This site on pyridoxal phosphate homeostasis protein poses a mixed chemical problem: a binder must cover nonpolar side chains and exposed backbone while accommodating both acidic and basic residues nearby. The binder here is a nanobody, and both chains are numbered sequentially, with no antibody numbering scheme.

Target: MIRNRLQAVLGRIEAACTRSGRSAKEIELVLVSKQVDAGLIQEAYQTGIRDFGENRVQEWLAKRETLPRDIRWHMIGHLQTNKAKHVVGGVALIHSCDRLDLALELQKQAEKKGLTVQTLVQVNTSGEETKYGLSPAEVKKTVSEMCRFDRVKLGGLMTIGPFTSEESEIRKSFRTLREIRAELQNDFPSVDWHYLSMGMTNDFELAIEEGANCLRLGTAVFGARSKVEN

Starting nanobody: DVQLVESGGGLVQPGGSLRLSCAASGDNFIFNEMGWYRQAPGKQRELVATILLSGNTNYADSVKGRFTISRDNAKNTVYLQMNSLRPEDTAVYYCNADLSYSFRYRGDYWGQGTLVTVSS

Backbone model:
Amino acid sequence: MIRNRLQAVLGRIEAACTRSGRSAKEIELVLVSKQVDAGLIQEAYQTGIRDFGENRVQEWLAKRETLPRDIRWHMIGHLQTNKAKHVVGGVALIHSCDRLDLALELQKQAEKKGLTVQTLVQVNTSGEETKYGLSPAEVKKTVSEMCRFDRVKLGGLMTIGPFTSEESEIRKSFRTLREIRAELQNDFPSVDWHYLSMGMTNDFELAIEEGANCLRLGTAVFGARSKVEN
Amino acid sequence: DVQLVESGGGLVQPGGSLRLSCAASGDNFIFNEMGWYRQAPGKQRELVATILLSGNTNYADSVKGRFTISRDNAKNTVYLQMNSLRPEDTAVYYCNADLSYSFRYRGDYWGQGTLVTVSS
């Protein structure tokens, strides 16, 4: 069941890449595993997927103990500053760094552990005040401060697209993130602004067309698990 | 572990045909790209054909119109139908499969090869 859903999703990713003149090899797929049992994560792992995203630190800590150690974990949900100590050294990439005080705590924890932490800057490109993420107007100033942290390795940007069915609004949000990345590459050329982490179940084809190279897909793959199926 | 197992090689006369098969065994992997490469004695390994999960194909110029690649995603198997074979097609043919879901983490898998000899 997971294999068939994932195969269908990978086909849609490939088709969107082809329409955009891009290779599917450019796409990193992160499977969103929040509220997904370890057994279903293991089933997805057995198809060759190694990248899984978790929203809450305590849920992630509980699950990881029973899962393969070569999983690359991603922190994709809002990260409380007091939870940073659990994440540094345990995840491959933090997508959700959206404020200077979090970046500072990540730096302190990385220094303490003798590590670096790979990090994306989350930007609110939809204009929805209830969403996390830096405003576009504040990105350059905040990134300038973050670049002073030698153990917080910035690798790109993340956004959560708007909650709408209007394609033009979805595309505008994703295009804005791409344009911010281009500006940051010019302004901070010593940083590899590689990632555009954008696109989820309902909008990932549009995200690909607008330049996404990291997708966060949950329900498209894991779907509704029902007790009726058992 | 995944193992790729080729079959279908052999000796054939010029103008003949062979069908190569390569099946993935031991795991339930979904490969993004599968393909065939070949290596003639004293030469470097070269691309013959690739096929993506959707069925989208790419061929080396030297085999276009003569060879056809296909895949069965349910069986995790890739095929190479080789028609109008020429002596210059003589080589060991290798199956390749790729887990390129992330450009930072790539899994390339290769078969052991199957010999194709085109000779009168």

All structures are predictions, and every change in binding is a model's assessment of them, not a measurement. Each design makes replacements in the baseline, the best nanobody so far, and they carry forward only if that design becomes the new baseline.

## Design 1

E33Y/L52R/L53Y replaces an acid paired with target K25 and two CDR2 leucines, L52 against target E14 and L53 against target Q7 and L10. Predicted affinity falls sharply. No reliable pose emerges, but losing a salt bridge and crowding the target helix are plausible causes.

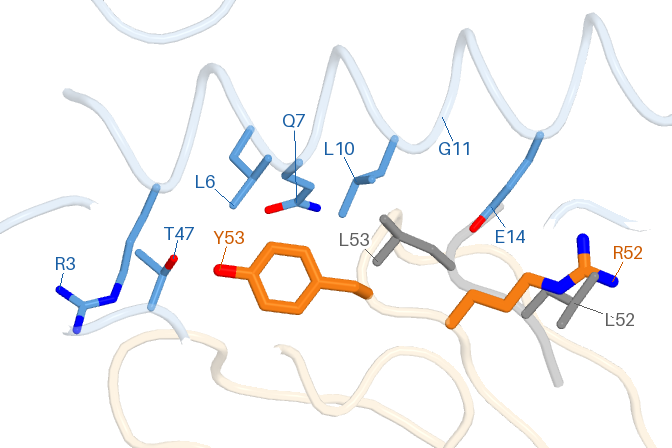
L53Y and L52R near target Q7, L10 and E14, with old side chains gray, new ones orange and target residues blue. Each close-up shows one of several predicted models, with close polar atoms joined by dashes; some don't hold up in repeat predictions, and the text doesn't count them.

## Design 2

In N56I/D98E/F103R, the original asparagine grazes target E14 and T18, the aspartate pairs with target K25, and the phenylalanine rests on target Y195. Predicted affinity rises, making this the baseline.

Binder I56 packs against target T18, and E98 keeps the salt bridge. Binder R103 forms a salt bridge with target E28 and a hydrogen bond with target H194, while binder R104 settles against target R72. Added packing and complementary charge probably help, though their contributions cannot be separated.

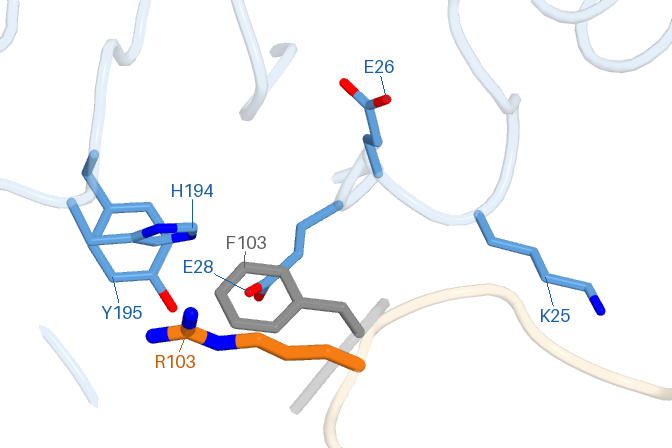
F103R with target E28, H194 and Y195.

## Design 3

Before D27I/L52P/R104G, binder D27 has no stable partner, L52 touches target E14, and R104 lies against the similarly charged target R72. The combination is expected to reduce affinity. Binder I27 gains a backbone hydrogen bond to target R3 and P52 keeps its contact, but G104 disengages and binder E33 loses target K25. Those losses may outweigh any relief from repulsion.

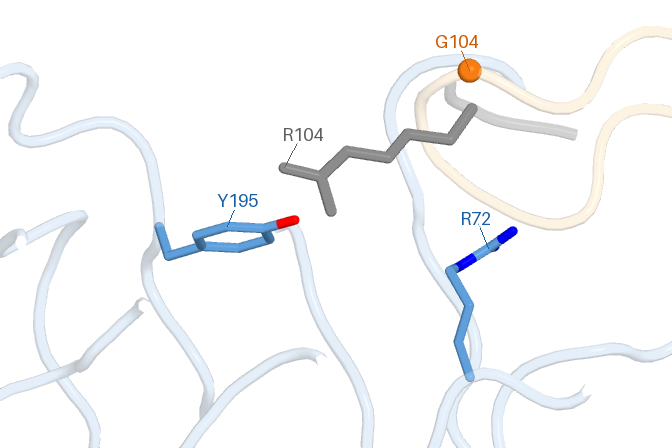
R104G beside target R72 and Y195.

## Design 4

F29W/L53G/Y105V changes three packing residues: F29 covers target Q46, T47 and G48, L53 meets target L10, and Y105 leans on target R50. Predicted affinity drops steeply, and the model cannot place the nanobody with confidence. Tryptophan may be too large, while glycine and valine offer less packing surface.

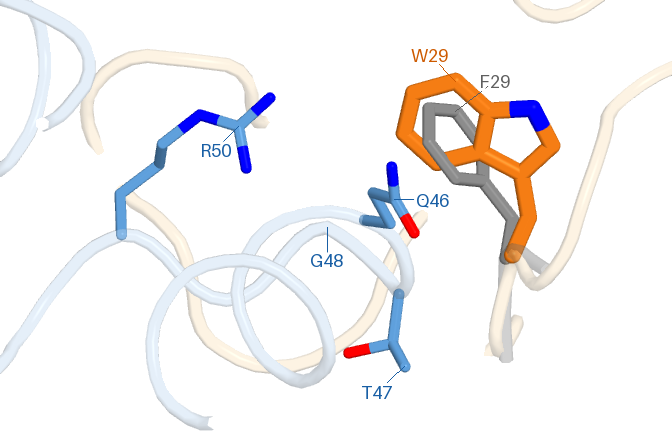
F29W near target Q46, T47 and G48.

## Design 5

L53I/R104E reshapes the leucine on target L10 and reverses the charge beside target R72. The pair is expected to enhance affinity and joins the baseline. Binder I53 preserves both the packing and a backbone hydrogen bond to target E14. Binder E104 still lies against target R72, so removing repulsion while keeping contact is a likely benefit, although no salt bridge appears.

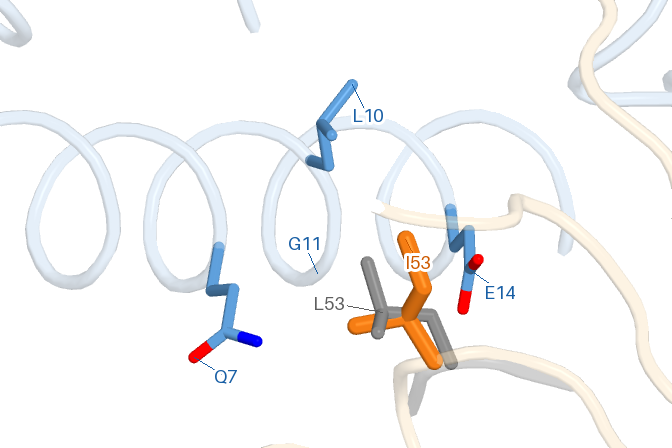
L53I among target Q7, L10, G11 and E14.

## Design 6

N28K/S100L/R103Y alters a residue with a backbone hydrogen bond to target R3, a serine skimming target K25 and I27, and the arginine against target E28 and H194. A large fall in predicted affinity follows, with no dependable pose. Removing the positive charge near target E28 may contribute, as may adding one near target R3.

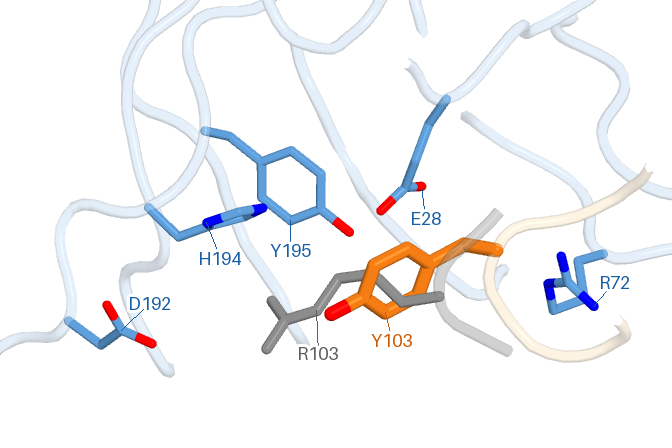
R103Y with target E28, D192 and H194.

## Design 7

In F29L/L99S/Y101R, binder F29 covers target T47 and G48, which binder L99 only brushes. Binder Y101 contacts target L10, G48 and I49 and bonds backbone to backbone with target L29. Predicted affinity falls.

The new leucine hardly reaches the target, S99 has no lasting contact, and R101 sits near the positive target R50. Binder E33 also loses its salt bridge. Lost aromatic packing and added repulsion seem to outweigh gains elsewhere, including a salt bridge from binder R103 to target E28.

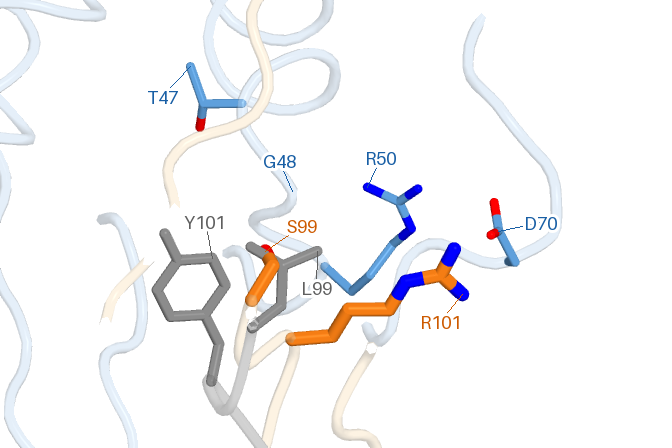
Y101R and L99S near target T47, G48 and R50, with the old binder overlaid on the new pose.

## Design 8

I30H/S54Y/S100Y replaces an isoleucine nestled among target R3, L6, Q7, L10 and T47, a serine hydrogen-bonded to target E14, and another at the edge of target K25 and I27. This is expected to reduce affinity greatly. The pose is uncertain, but polar histidine may suit the nonpolar patch poorly, and the tyrosines may lack room.

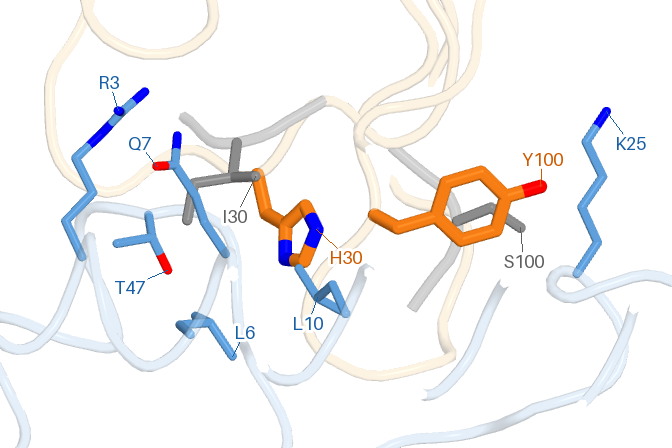
I30H and S100Y overlaid on the earlier pose, with target L6, L10, K25 and T47.

## Design 9

N28Y/S54T/Y101V involves the backbone link to target R3, the serine on target E14, and the ring against target L10, G48 and I49. Predicted affinity falls far below the baseline, and no convincing complex forms in the model. Valine probably cannot span the tyrosine's surface, and threonine's branch may crowd the target helix.

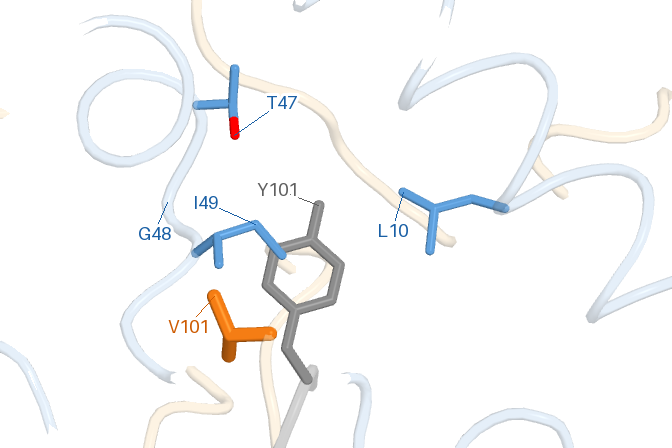
Y101V with target L10, T47, G48 and I49.

## Design 10

Ahead of F29L/L52H/E98L, the three binder residues respectively cover target T47 and G48, touch target E14, and pair with target K25. Predicted affinity falls substantially. Binder H52 adds a hydrogen bond to target E14, but the leucine at 29 keeps only its backbone bond to target R3. Target K25 loses its salt bridges to both binder positions 33 and 98, probably a major cost.

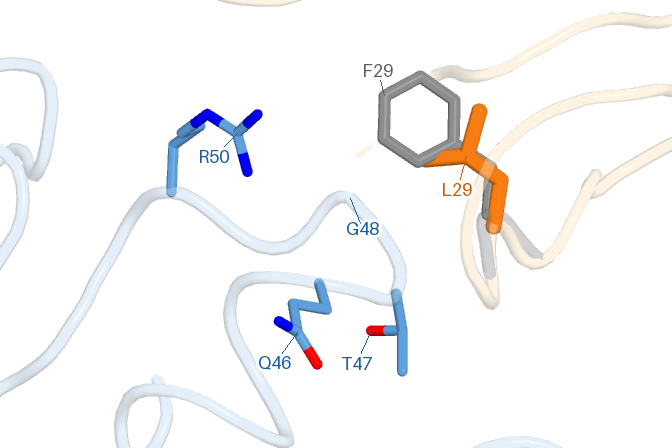
F29L beside target Q46, T47 and G48.

## Design 11

F29Y/Y105D adds a hydroxyl to the ring on target T47 and G48 and exchanges the ring on target R50 for an acid. Together they are expected to reduce affinity. Binder D105 forms a salt bridge with target R72, and binder I53 and S102 gain contacts, but the original packing on target T47 and R50 disappears. That packing may be worth more than the additions.

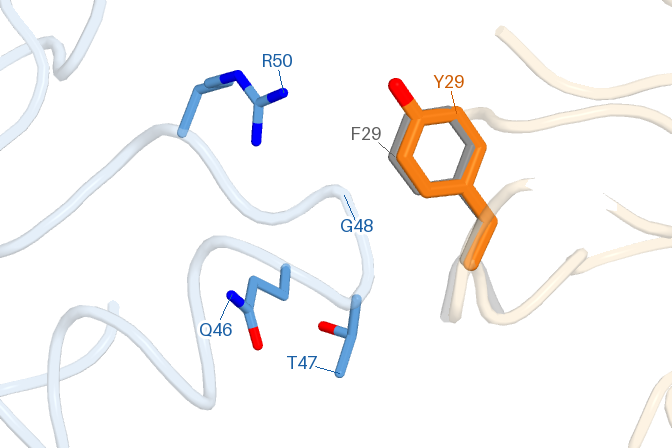
F29Y near target T47, G48 and R50.

## Design 12

With I53R/R103F/Y105W, the side chains replaced rest on target L10, on target E28 and H194, and on target R50. Predicted affinity plunges, leaving no trustworthy pose. Arginine is plausibly a poor partner for target L10, and phenylalanine cannot complement the charge of target E28.

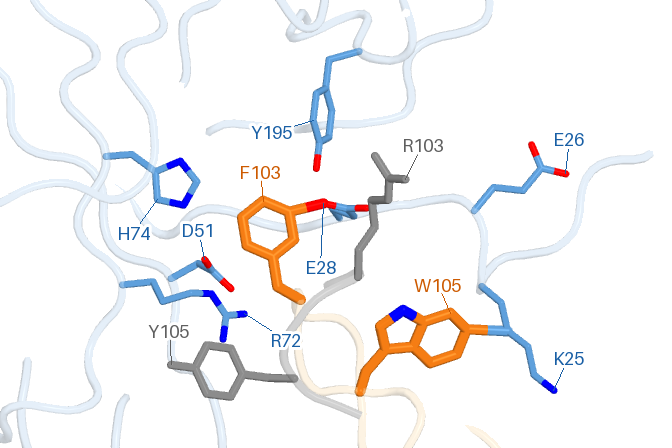
R103F and Y105W with target E28, D51, R72 and Y195.

## Design 13

F29Y/I30Y/I53R enlarges the residue on target T47 and G48, its neighbor reaching target L6 and Q7, and the CDR2 isoleucine on target L10. The set is expected to reduce affinity severely. With the binding geometry unresolved, one inference is that the target helix accommodates compact aliphatic groups better than bulky or charged ones.

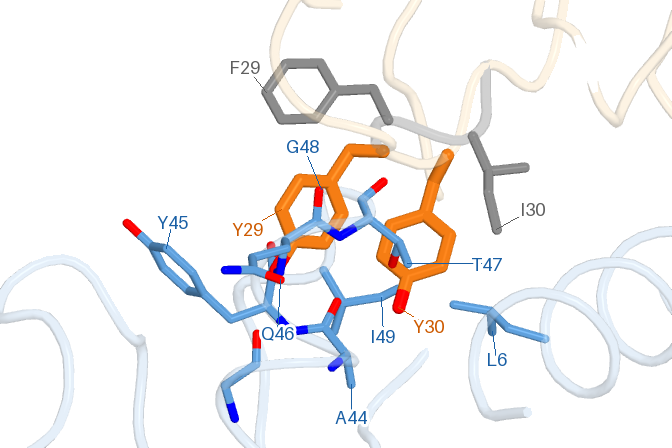
I30Y and F29Y overlaid on the earlier pose, near target L6, Q46, T47 and G48.

## Design 14

S102Y/E104P replaces a serine that touches target E28 and hydrogen-bonds to target D51, along with the glutamate on target R72. Predicted affinity falls a long way. Binder Y102 lies on target G48 instead, and P104 has no steady partner. Binder Y101 loses its backbone bond to target L29 and binder E33 its salt bridge, suggesting that ring bulk or proline's rigidity shifts CDR3 and the wider interface.

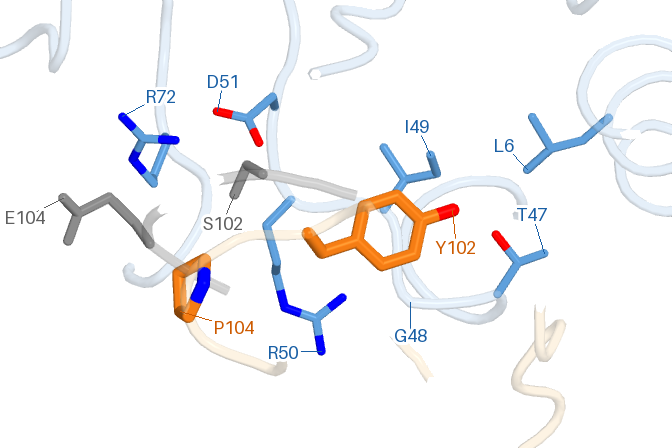
S102Y and E104P with target G48, D51 and R72.

## Design 15

R103K/E104R/Y105G changes consecutive CDR3 residues that contact target E28 and H194, target R72, and target R50, respectively. Here predicted affinity falls. Binder K103 retains only target E28, R104 puts positive charge back beside target R72, and G105 loses contact. Repulsion and reduced packing could both contribute.

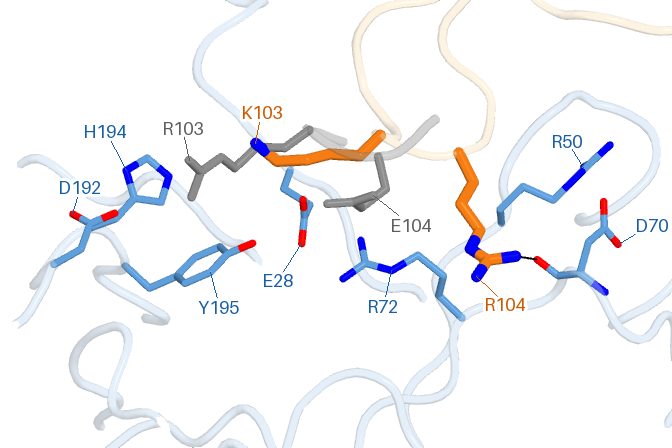
R103K and E104R near target E28, R72 and H194.

## Design 16

In N32T/S54A/G107P, binder N32 just reaches target E14, S54 bonds to that glutamate through both side chain and backbone, and G107 has no regular contact. Predicted affinity rises, and this becomes the baseline.

Binder A54 gives up the side-chain bond, keeps the backbone bond and fits against target G11, where the absence of a side chain likely leaves room for a methyl group. Binder I53 and I56 gain packing on target E14, and binder Y101 bonds to the backbone of target T47, though some contacts lapse, including binder I30 with target L10. Neither T32 nor P107 gains a partner, so contacts cannot explain any contribution they make.

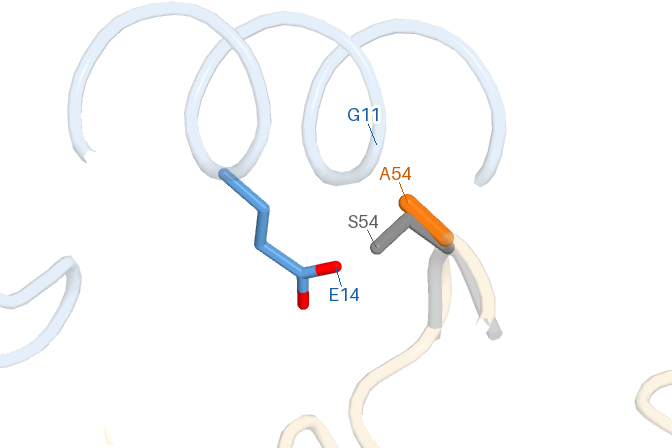
S54A with target G11 and E14.

## Design 17

A54R/I56Y/R106E replaces the alanine on target G11, the isoleucine on target E14 and T18, and an arginine hydrogen-bonded to the backbone of target K25. It is expected to reduce affinity strongly, and the model finds no secure pose. The larger CDR2 residues may collide with the helix, and glutamate cannot donate arginine's hydrogen bond.

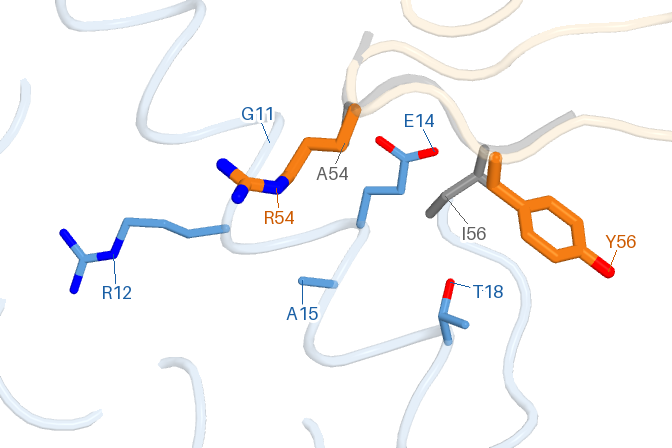
A54R and I56Y beside target G11, E14 and T18.

## What the predictions favor

Design 16 is the best overall, carrying N32T/L53I/S54A/N56I/D98E/F103R/R104E/G107P. Its interface is confidently modelled, and its predicted affinity is far above the starting nanobody's.

Final nanobody: DVQLVESGGGLVQPGGSLRLSCAASGDNFIFTEMGWYRQAPGKQRELVATILIAGITNYADSVKGRFTISRDNAKNTVYLQMNSLRPEDTAVYYCNAELSYSREYRPDYWGQGTLVTVSS

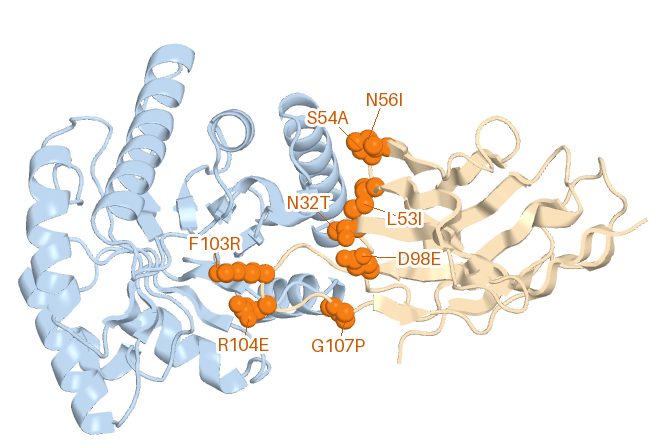
The final complex, with the target pale blue, the binder pale orange and side chains that differ from the start as orange spheres.

Because replacements always come in groups, preferences at single positions are inferences. Along the target helix from R3 to T18, the predictions favor aliphatic binder residues at 30, 52, 53 and 56, and a small one, such as alanine, at 54. Around target T47 to R50, they favor keeping the binder's aromatic F29, Y101 and Y105.

On the charged surface, the favored binder has acids at 33 and 98 for target K25, with R106 bonding to that lysine's backbone. It also has S102 for target D51, R103 near target E28 and H194, and E104 beside target R72.

The predictions argue against bulk at binder positions 30, 53 and 54, loss of the aromatic rings, positive charge facing target R50 or R72, glycine or proline at 104, and replacements that break the salt bridges to target K25.